Researcher: Let's start with the surface the binder covers. The target is the STAS domain-containing protein from Insolitispirillum peregrinum, possibly only one domain of it, and the binder is a 70-residue minibinder. Here are the two sequences.
Target: MVEINRSGTEIRLTFDRRQTLAEAEQTKDHLMAALSAGDVQTVWLDCMPTDEMDISFLQLLLAARKMGQARGIAVSLTAPATDALADTLARAGLARPGDGGKGWFDSFWAGGQG
Starting binder: MIEKEIEEIAKKYLGLEKLEKKMKLDDGMSIFIFKDKNGNEHIFVMPDSEEGLKDFKKLAKILKDFYKNQ

Folding the sequences together gives this model.
């Protein structure tokens, strides 16, 4: 499940405990809704509650970031990837070199400041 | 063989023309890199298997709305 919180031109999406391929269509719908809302400058992705995820979740977040870039909307993690998200990045080869990555690390996973 | 199917799925649902690079990871996983028509890279990771291909197709159909609205 995804909670949506809006404050001015910022929307915060909070992802629940499980974000796998089984949940991907619902997750996609919430991401699309946030990116399609009027007067949005920033979408914050809070993955702190998520403790079970697969590679599909990573792909959804990257796709949302790319769509935001095309629309002039900043899409950022609320914090650097930790725990379950970091483990998933490592399994996918997307972690920093030295953390199991193959050099495909994207600064997106380091999080941002709002 | 699986590379051709991945290309077909990515082209059909995501509008990504050609698989640019494949890189093998540990544990039977592979990174697949596509370029879009603007030259931007799109990175997908999946098991290099028929099950991984089936999951990728499901995911691509879901991702379609992000790519279609670019």
């Amino acid at each position: 499940m995804v909670e949506i919180n809006r404050s001015g031109t910022e929307i915060r999406l909070t992802f629940d405990r499980r974000q796998t391929l089984a949940e991907a269509e619902q997750t996609k719908d919430h991401l699309m809704a946030a990116l399609s809302a009027g007067d949005v400058q920033t979408v914050w992705l809070d993955c702190m509650p998520t403790d079970e995820m697969d590679i599909s979740f990573l792909q959804l977040l990257l796709a949302a970031r790319k769509m935001g870039q095309a629309r002039g909307i900043a899409v950022s993690l609320t914090a650097p990837a930790t725990d379950a998200l970091a483990d998933t990045l490592a399994r996918a080869g997307l972690a920093r070199p030295g953390d199991g990555g193959k050099g495909w690390f994207d600064s997106f996973w380091a999080g941002g400041q709002g | 063989m699986i590379e051709k199917e991945i290309e077909e799925i990515a082209k059909k649902y995501l509008g990504l023309e050609k698989l640019e690079k494949k890189m093998k990871l540990d544990d039977g996983m592979s990174i697949f890199i596509f370029k879009d028509k603007n030259g931007n890279e799109h990175i997908f990771v999946m098991p290099d298997s028929e099950e991984g291909l089936k999951d990728f197709k499901k995911l691509a159909k879901i991702l379609k709305d992000f790519y279609k609205n670019q």

Modeller: The binder sits across target helices and nearby loops. Oily target residues such as L21, M32, I55, L60 and M67 lie among the lysines K28 and K66, with W104 on a loop at one side. The binder's strands face I55, K66, A92 and W104, while its second helix runs along L21, K28, M32, Q59 and L60. Structures and binding outcomes here are all calculated by models; none has been measured.

Researcher: The first candidate carries I33L on strand 2, with L59F and L63G on helix 2. How does it fare?

Modeller: It is predicted to be damaging, so the starting design remains the reference. L33 still meets target W104, as I33 did. F59 trades S56 for L60 and keeps Q59, but G63 has no lasting contact where L63 covered Q59 and L60. Glycine has no side chain to bury, which probably hurts, though the three replacements are not separated.

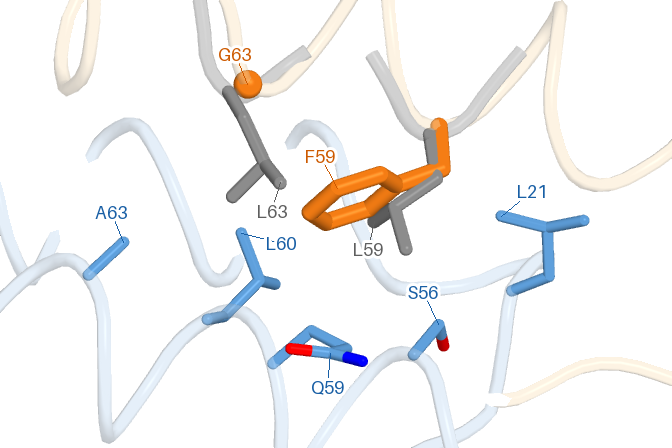
Close-up of L59F and L63G near target L21, S56, Q59, L60 and A63, with old side chains gray, new ones orange and target residues blue. Each close-up shows one of several predicted models, with close polar atoms joined by dashes; the text counts only contacts that most of the models share.

Researcher: Next, M29W on strand 2, F44N on strand 3 and L63Q on helix 2?

Modeller: Computed binding goes down sharply, and the reference stays. In the reference, M29 rests on target I55, F44 only grazes Q59, and L63 covers Q59 and L60. The model cannot place this candidate reliably, so its new contacts can't be read. Bulky tryptophan or the added polarity may be at fault; nothing here says which.

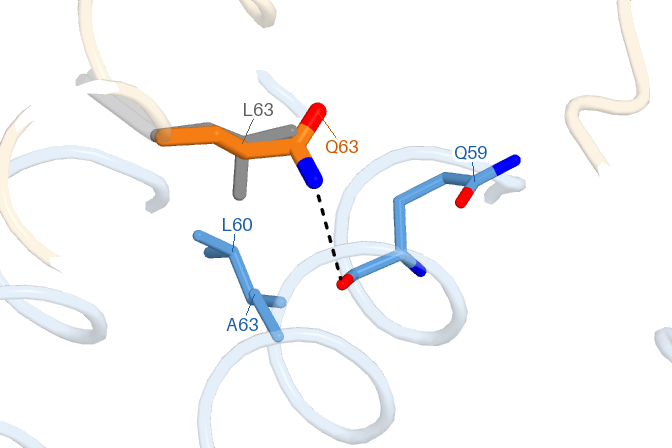
Close-up of L63Q beside target Q59, L60 and A63.

Researcher: D55N alone, on helix 2, removes a negative charge but hardly changes size.

Modeller: It is predicted to be tolerated, with no real change, and is not carried forward. Both D55 and N55 lie against target L21. An oily leucine offers nothing for a charge to pair with, which may be why losing it matters little.

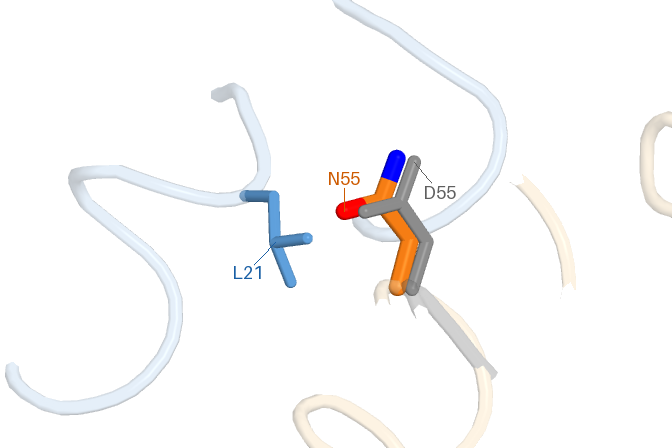
Close-up of D55N beside target L21.

Researcher: What about E41V on strand 3 with D65Y on helix 2?

Modeller: Predicted to be damaging; the reference is unchanged. D65 forms a salt bridge with target K28 and touches M32. Y65 still reaches both, but without a charge to pair with the lysine, a likely cost. E41 has only slight contact with K66 and W104, and V41 keeps just the trace at K66. The pair can't be split.

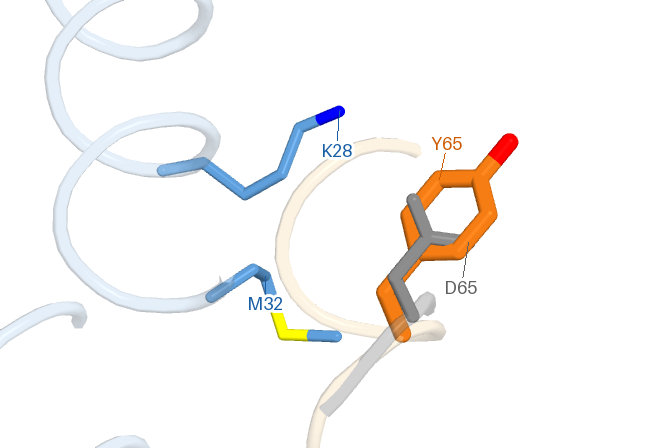
Close-up of D65Y beside target K28 and M32.

Researcher: V45T, on strand 3, swaps a methyl group for a hydroxyl.

Modeller: This single replacement is predicted to be advantageous, and V45T becomes part of the reference. T45 keeps V45's contacts with target I55 and A92 and adds a hydrogen bond to the backbone of A92. That bond, gained at almost no cost in size, probably explains the rise. F44 also settles on Q59.

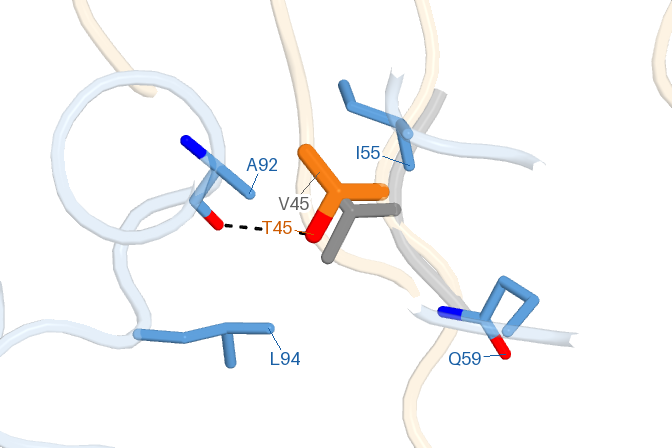
Close-up of V45T near target I55, Q59, A92 and L94.

Researcher: On top of that, M23I on strand 1, H42D on strand 3 and Q70T in the end loop?

Modeller: Computed binding goes up, and all three are carried into the reference. I23 keeps M23's contact with target W104. D42 still lies on K66 but now forms a salt bridge with it, a sensible match of opposite charges. T70 touches K66 and M67, where Q70 had no steady partner. Nearby, N69 gains a hydrogen bond to R71. The credit belongs to the set.

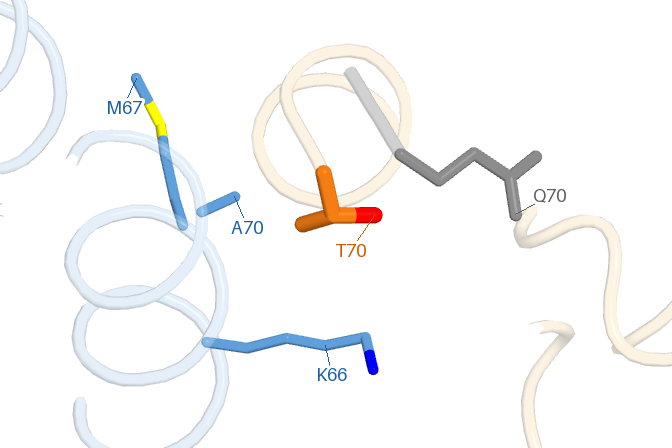
Close-up of Q70T near target K66, M67 and A70.

Researcher: Three on helix 2 now: D55I, L63Y and F66D.

Modeller: Predicted to be strongly damaging; the reference holds. I55 stays on target L21, and Y63 even gains contacts with K28, A63 and M67 plus a hydrogen bond to the backbone of L60. But F66 spans K28, L31, M32, L60, A63, A64 and M67, and D66 keeps only M32 and M67. A small charged group is a poor filler for an oily pocket, which is the likeliest reason. The D65 salt bridge to K28 also disappears.

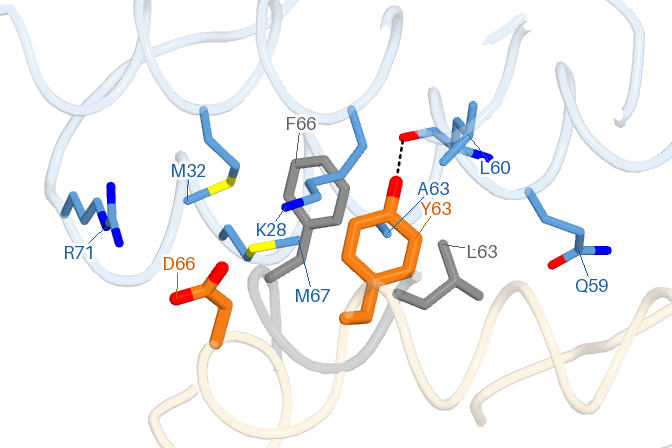
Close-up of L63Y and F66D near target K28, M32, Q59, L60, A63, M67 and R71.

Researcher: And L59H with I62Y, both on that helix?

Modeller: Computed binding goes down, so neither is kept. The contacts don't explain it. H59 retains target S56 and Q59, adds L60 and hydrogen-bonds to the backbone of S56; Y62 retains A24, E25 and K28 and adds L21. The only listed loss is D65's contact with M32.

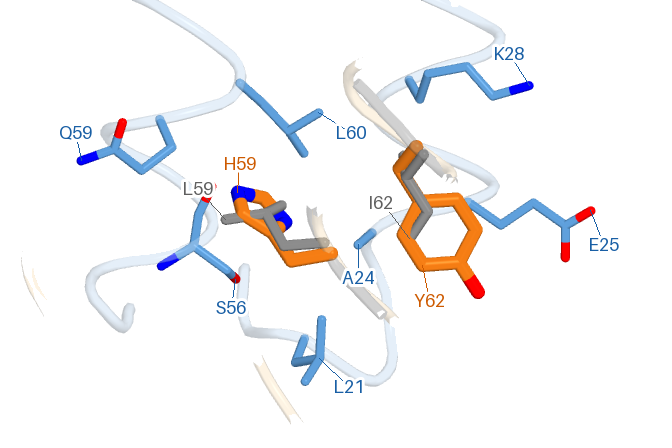
Close-up of L59H and I62Y near target L21, A24, E25, K28, S56, Q59 and L60.

Researcher: Then I31Q on strand 2, with L59Q and D65L on helix 2?

Modeller: Predicted to be tolerated, about level with the reference, which stays. Q31 gives up I31's packing on target G93 and G103 for hydrogen bonds to the backbone of A92 and G93. Q59 keeps S56 and Q59. L65 keeps M32 but loses the salt bridge to K28. Gains and losses may cancel, though the trio hides each one's share.

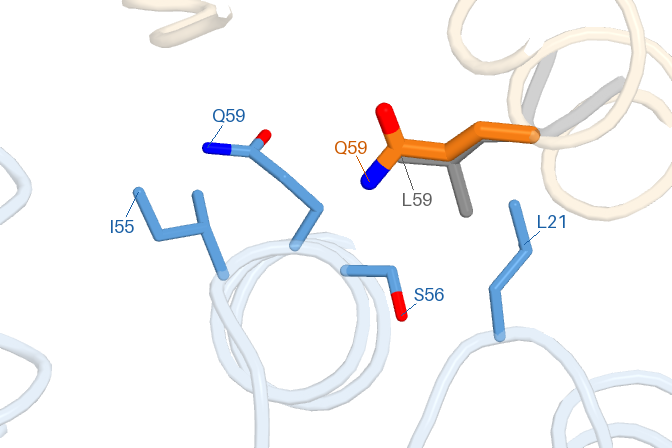
Close-up of L59Q near target L21, I55, S56 and Q59.

Researcher: M29L on strand 2 with I43Q on strand 3?

Modeller: Computed binding is essentially level, and the reference is kept. L29 holds target I55 just as M29 does, one oily side chain for another. I43 leans on L94 and W104, whereas Q43 only skims Q59 and L94. New contacts from L25 to A92 and F44 to Q59 may compensate.

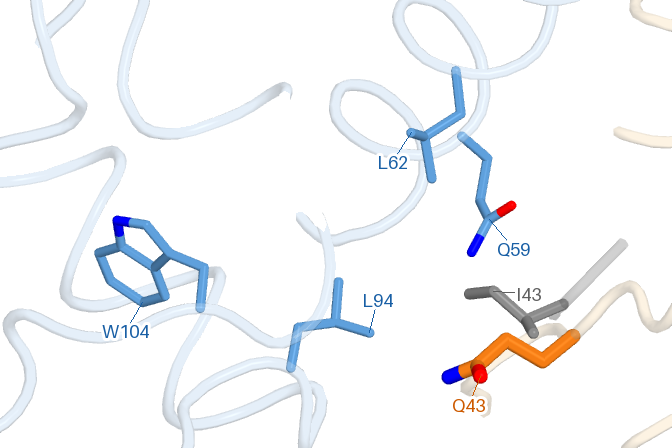
Close-up of I43Q near target Q59, L62, L94 and W104.

Researcher: Back to position 45, with T45A, plus T70V in the loop.

Modeller: Predicted to be damaging; both are dropped. A45 still touches target A92 but loses L94 and the hydrogen bond to A92's backbone. V70 keeps K66 and loses M67. Alanine has no hydroxyl to make that bond, a probable part of the cost, but T70V may contribute.

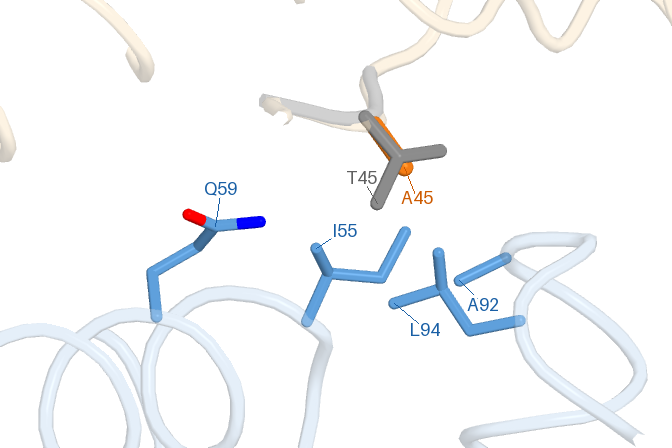
Close-up of T45A near target I55, Q59, A92 and L94.

Researcher: T45V, I62M and F66K together?

Modeller: Computed binding falls steeply, and the reference stands. It has T45 bonded to the backbone of target A92, I62 against A24, E25 and K28, and F66 in its broad oily pocket. The candidate has no trustworthy placement, so its own contacts are unknown. Putting a positive charge into a pocket that includes K28 is a plausible culprit, not an isolated one.

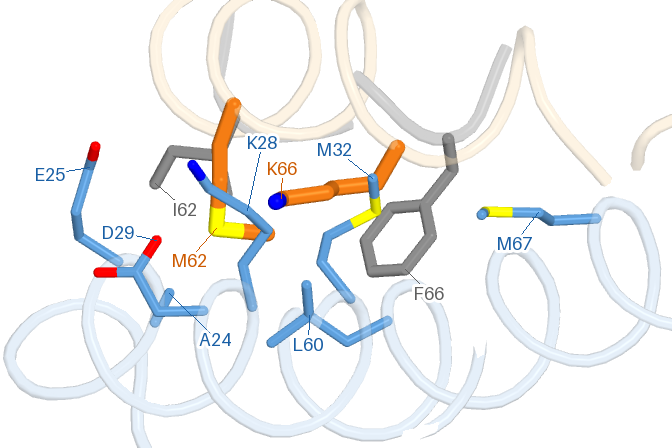
Close-up of I62M and F66K, laid onto the earlier design's pose, near target A24, E25, K28, D29, M32, L60 and M67.

Researcher: N69Y alone, near the end of helix 2?

Modeller: Predicted to be tolerated, with no clear change, so N69 stays. Y69 loses the hydrogen bond to target R71 but still packs on R71 and M67, and it adds M32. The larger aromatic surface may make up for the lost bond.

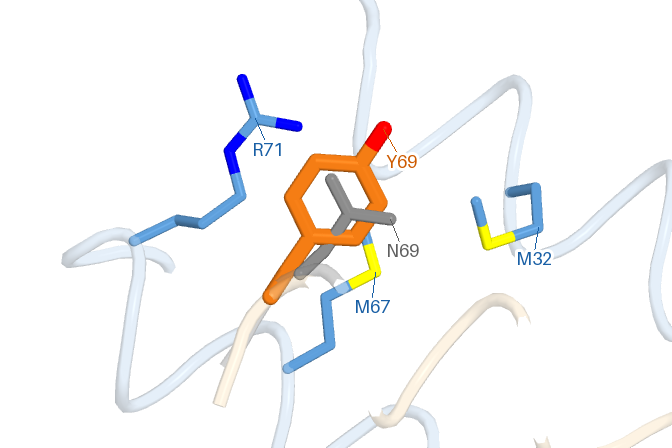
Close-up of N69Y near target M32, M67 and R71.

Researcher: Y67E, also alone, puts a negative charge on the same helix.

Modeller: It is predicted to be damaging, and Y67 remains. Y67 packs on target K66, while E67 finds no steady partner, despite the lysine's opposite charge. Losing the aromatic surface is the likely cost. T70 also lets go of M67.

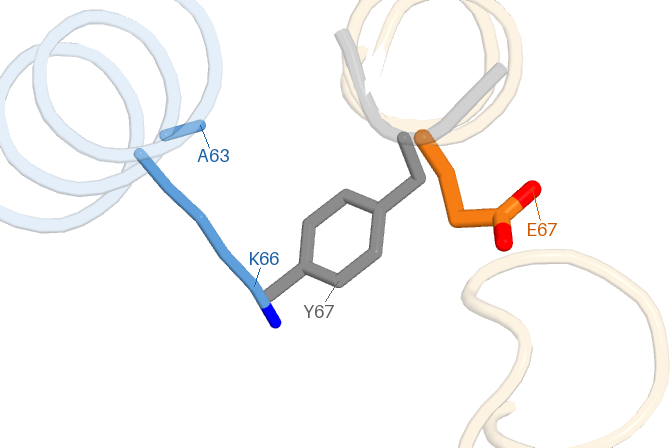
Close-up of Y67E near target A63 and K66.

Researcher: D36L on strand 2, D42P on strand 3 and F66I on helix 2?

Modeller: Computed binding goes down; the reference is unchanged. D36 and D42 both form salt bridges with target K66. L36 merely brushes it and P42 misses it. I66 keeps K28, M32, A63 and M67 but loses L31, L60 and A64. Lost charge pairing and a smaller side chain both fit the drop, in unknown proportions.

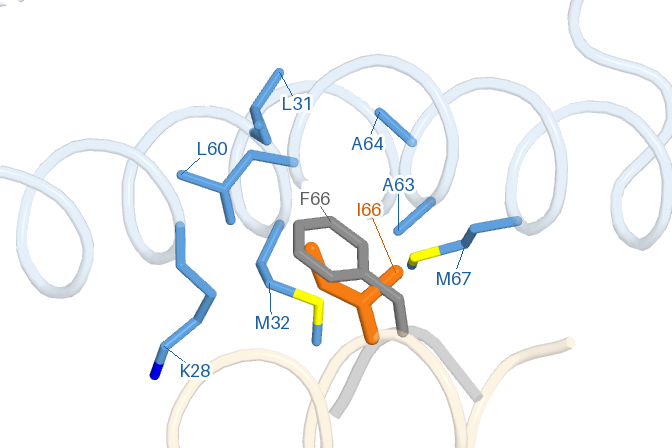
Close-up of F66I near target K28, L31, M32, L60, A63, A64 and M67.

Researcher: Helix 2 again, with D55L and L59T?

Modeller: This pair is predicted to be advantageous, and both join the reference. L55 moves from target L21 to I55, and T59 keeps L59's contacts with S56 and Q59. An oily side chain suits I55 better than a charged one, a reasonable but partial explanation, since the two are not tested apart.

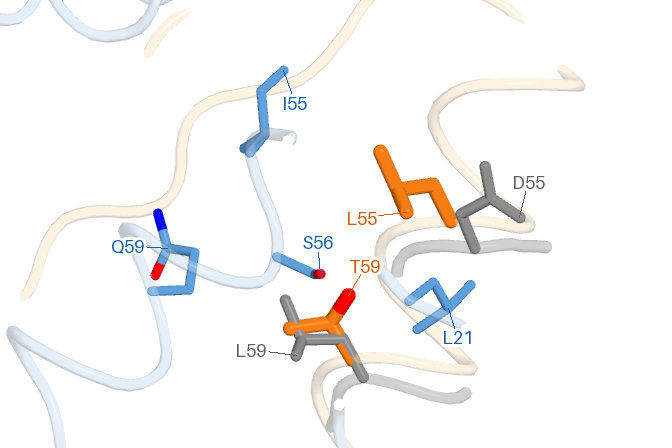
Close-up of D55L and L59T near target L21, I55, S56 and Q59.

Researcher: D27N, in the loop between strands 1 and 2?

Modeller: Predicted to be tolerated, with no meaningful shift, so D27 stays. D27 scarcely meets target R91; N27 hydrogen-bonds to its backbone. Giving up a negative charge near arginine may offset that gain.

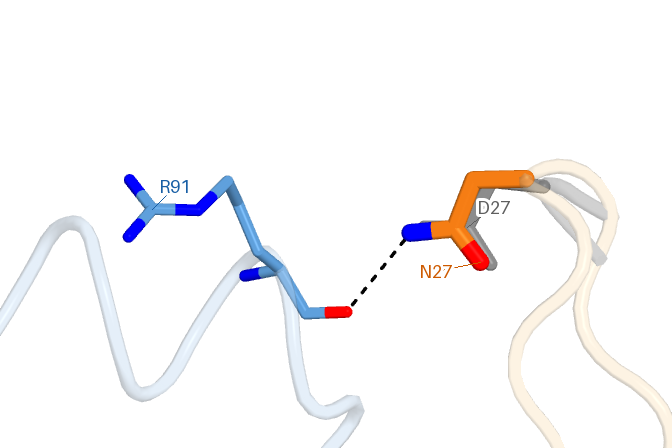
Close-up of D27N beside target R91.

Researcher: D42F by itself, on strand 3?

Modeller: Strongly damaging, by prediction, and D42 is retained. F42 still packs on target K66 but cannot form the salt bridge. D36 loses its own salt bridge to K66, and I43 comes away from L62 and L94. The missing negative charge is the likeliest cause.

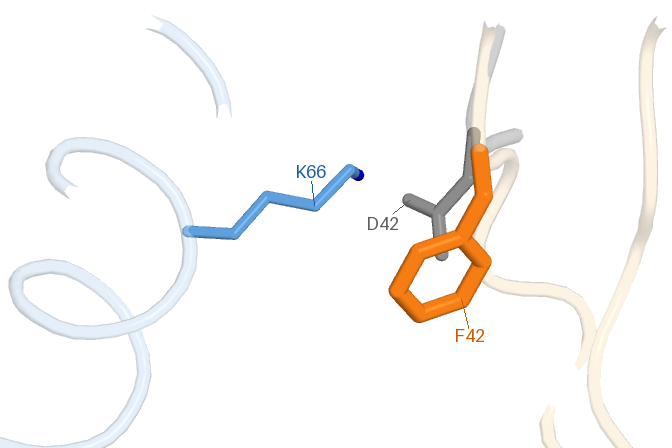
Close-up of D42F beside target K66.

Researcher: And D42F again, now with I31T on strand 2 and D65L on helix 2?

Modeller: Computed binding drops a long way, and the reference stays. There, I31 packs on target G93, G103 and W104, D42 pairs with K66, and D65 pairs with K28. No dependable pose emerges for the candidate. D42F is heavily damaging alone, so it probably weighs here too; the other two can't be judged.

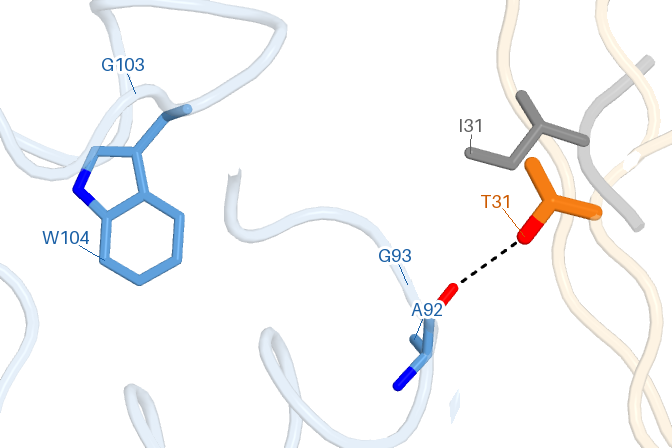
Close-up of I31T near target A92, G93, G103 and W104.

Researcher: So which design stands at the end?

Modeller: The one carrying M23I, H42D, V45T, D55L, L59T and Q70T. It is predicted to bind far better than the starting design, with a confidently modelled interface. Whether it truly binds is unknown.
Final binder: MIEKEIEEIAKKYLGLEKLEKKIKLDDGMSIFIFKDKNGNEDIFTMPDSEEGLKLFKKTAKILKDFYKNT

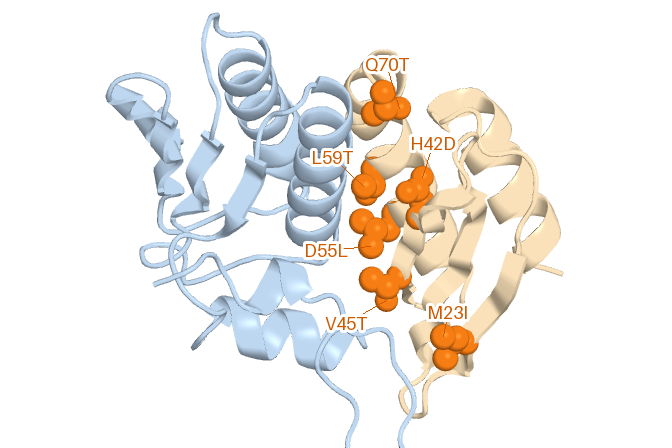
The whole final complex, with the target pale blue, the binder pale orange and the side chains that differ from the start as orange spheres.

Researcher: What does this target want from a binder?

Modeller: The predictions favor a large aromatic at 66, filling the pocket from K28 and L31 to M67. Aspartate, lysine and isoleucine there all appear in losing sets, though never alone. They also favor leucine at 63 over Q59 and L60; glycine, glutamine and tyrosine come only in losing sets.

Negative charge belongs opposite the lysines. D42 facing K66 has the clearest support, because D42F fails alone. D36 facing K66 and D65 facing K28 fit the same idea less firmly, and D65L is tolerated in one set.

At 45, threonine is favored for its bond to A92's backbone: V45T helps alone, and alanine or valine return only in losing sets. Y67 is worth keeping against K66, since glutamate there is damaging alone.

Other positions are looser. Leucine at 55 and threonine at 59 look good as a pair, M29 can become leucine in a tolerated pair, and N69Y and D27N change little. The things to avoid, then, are charge in the oily pocket, lost bulk at 63 and 66, and an uncharged side chain at 42.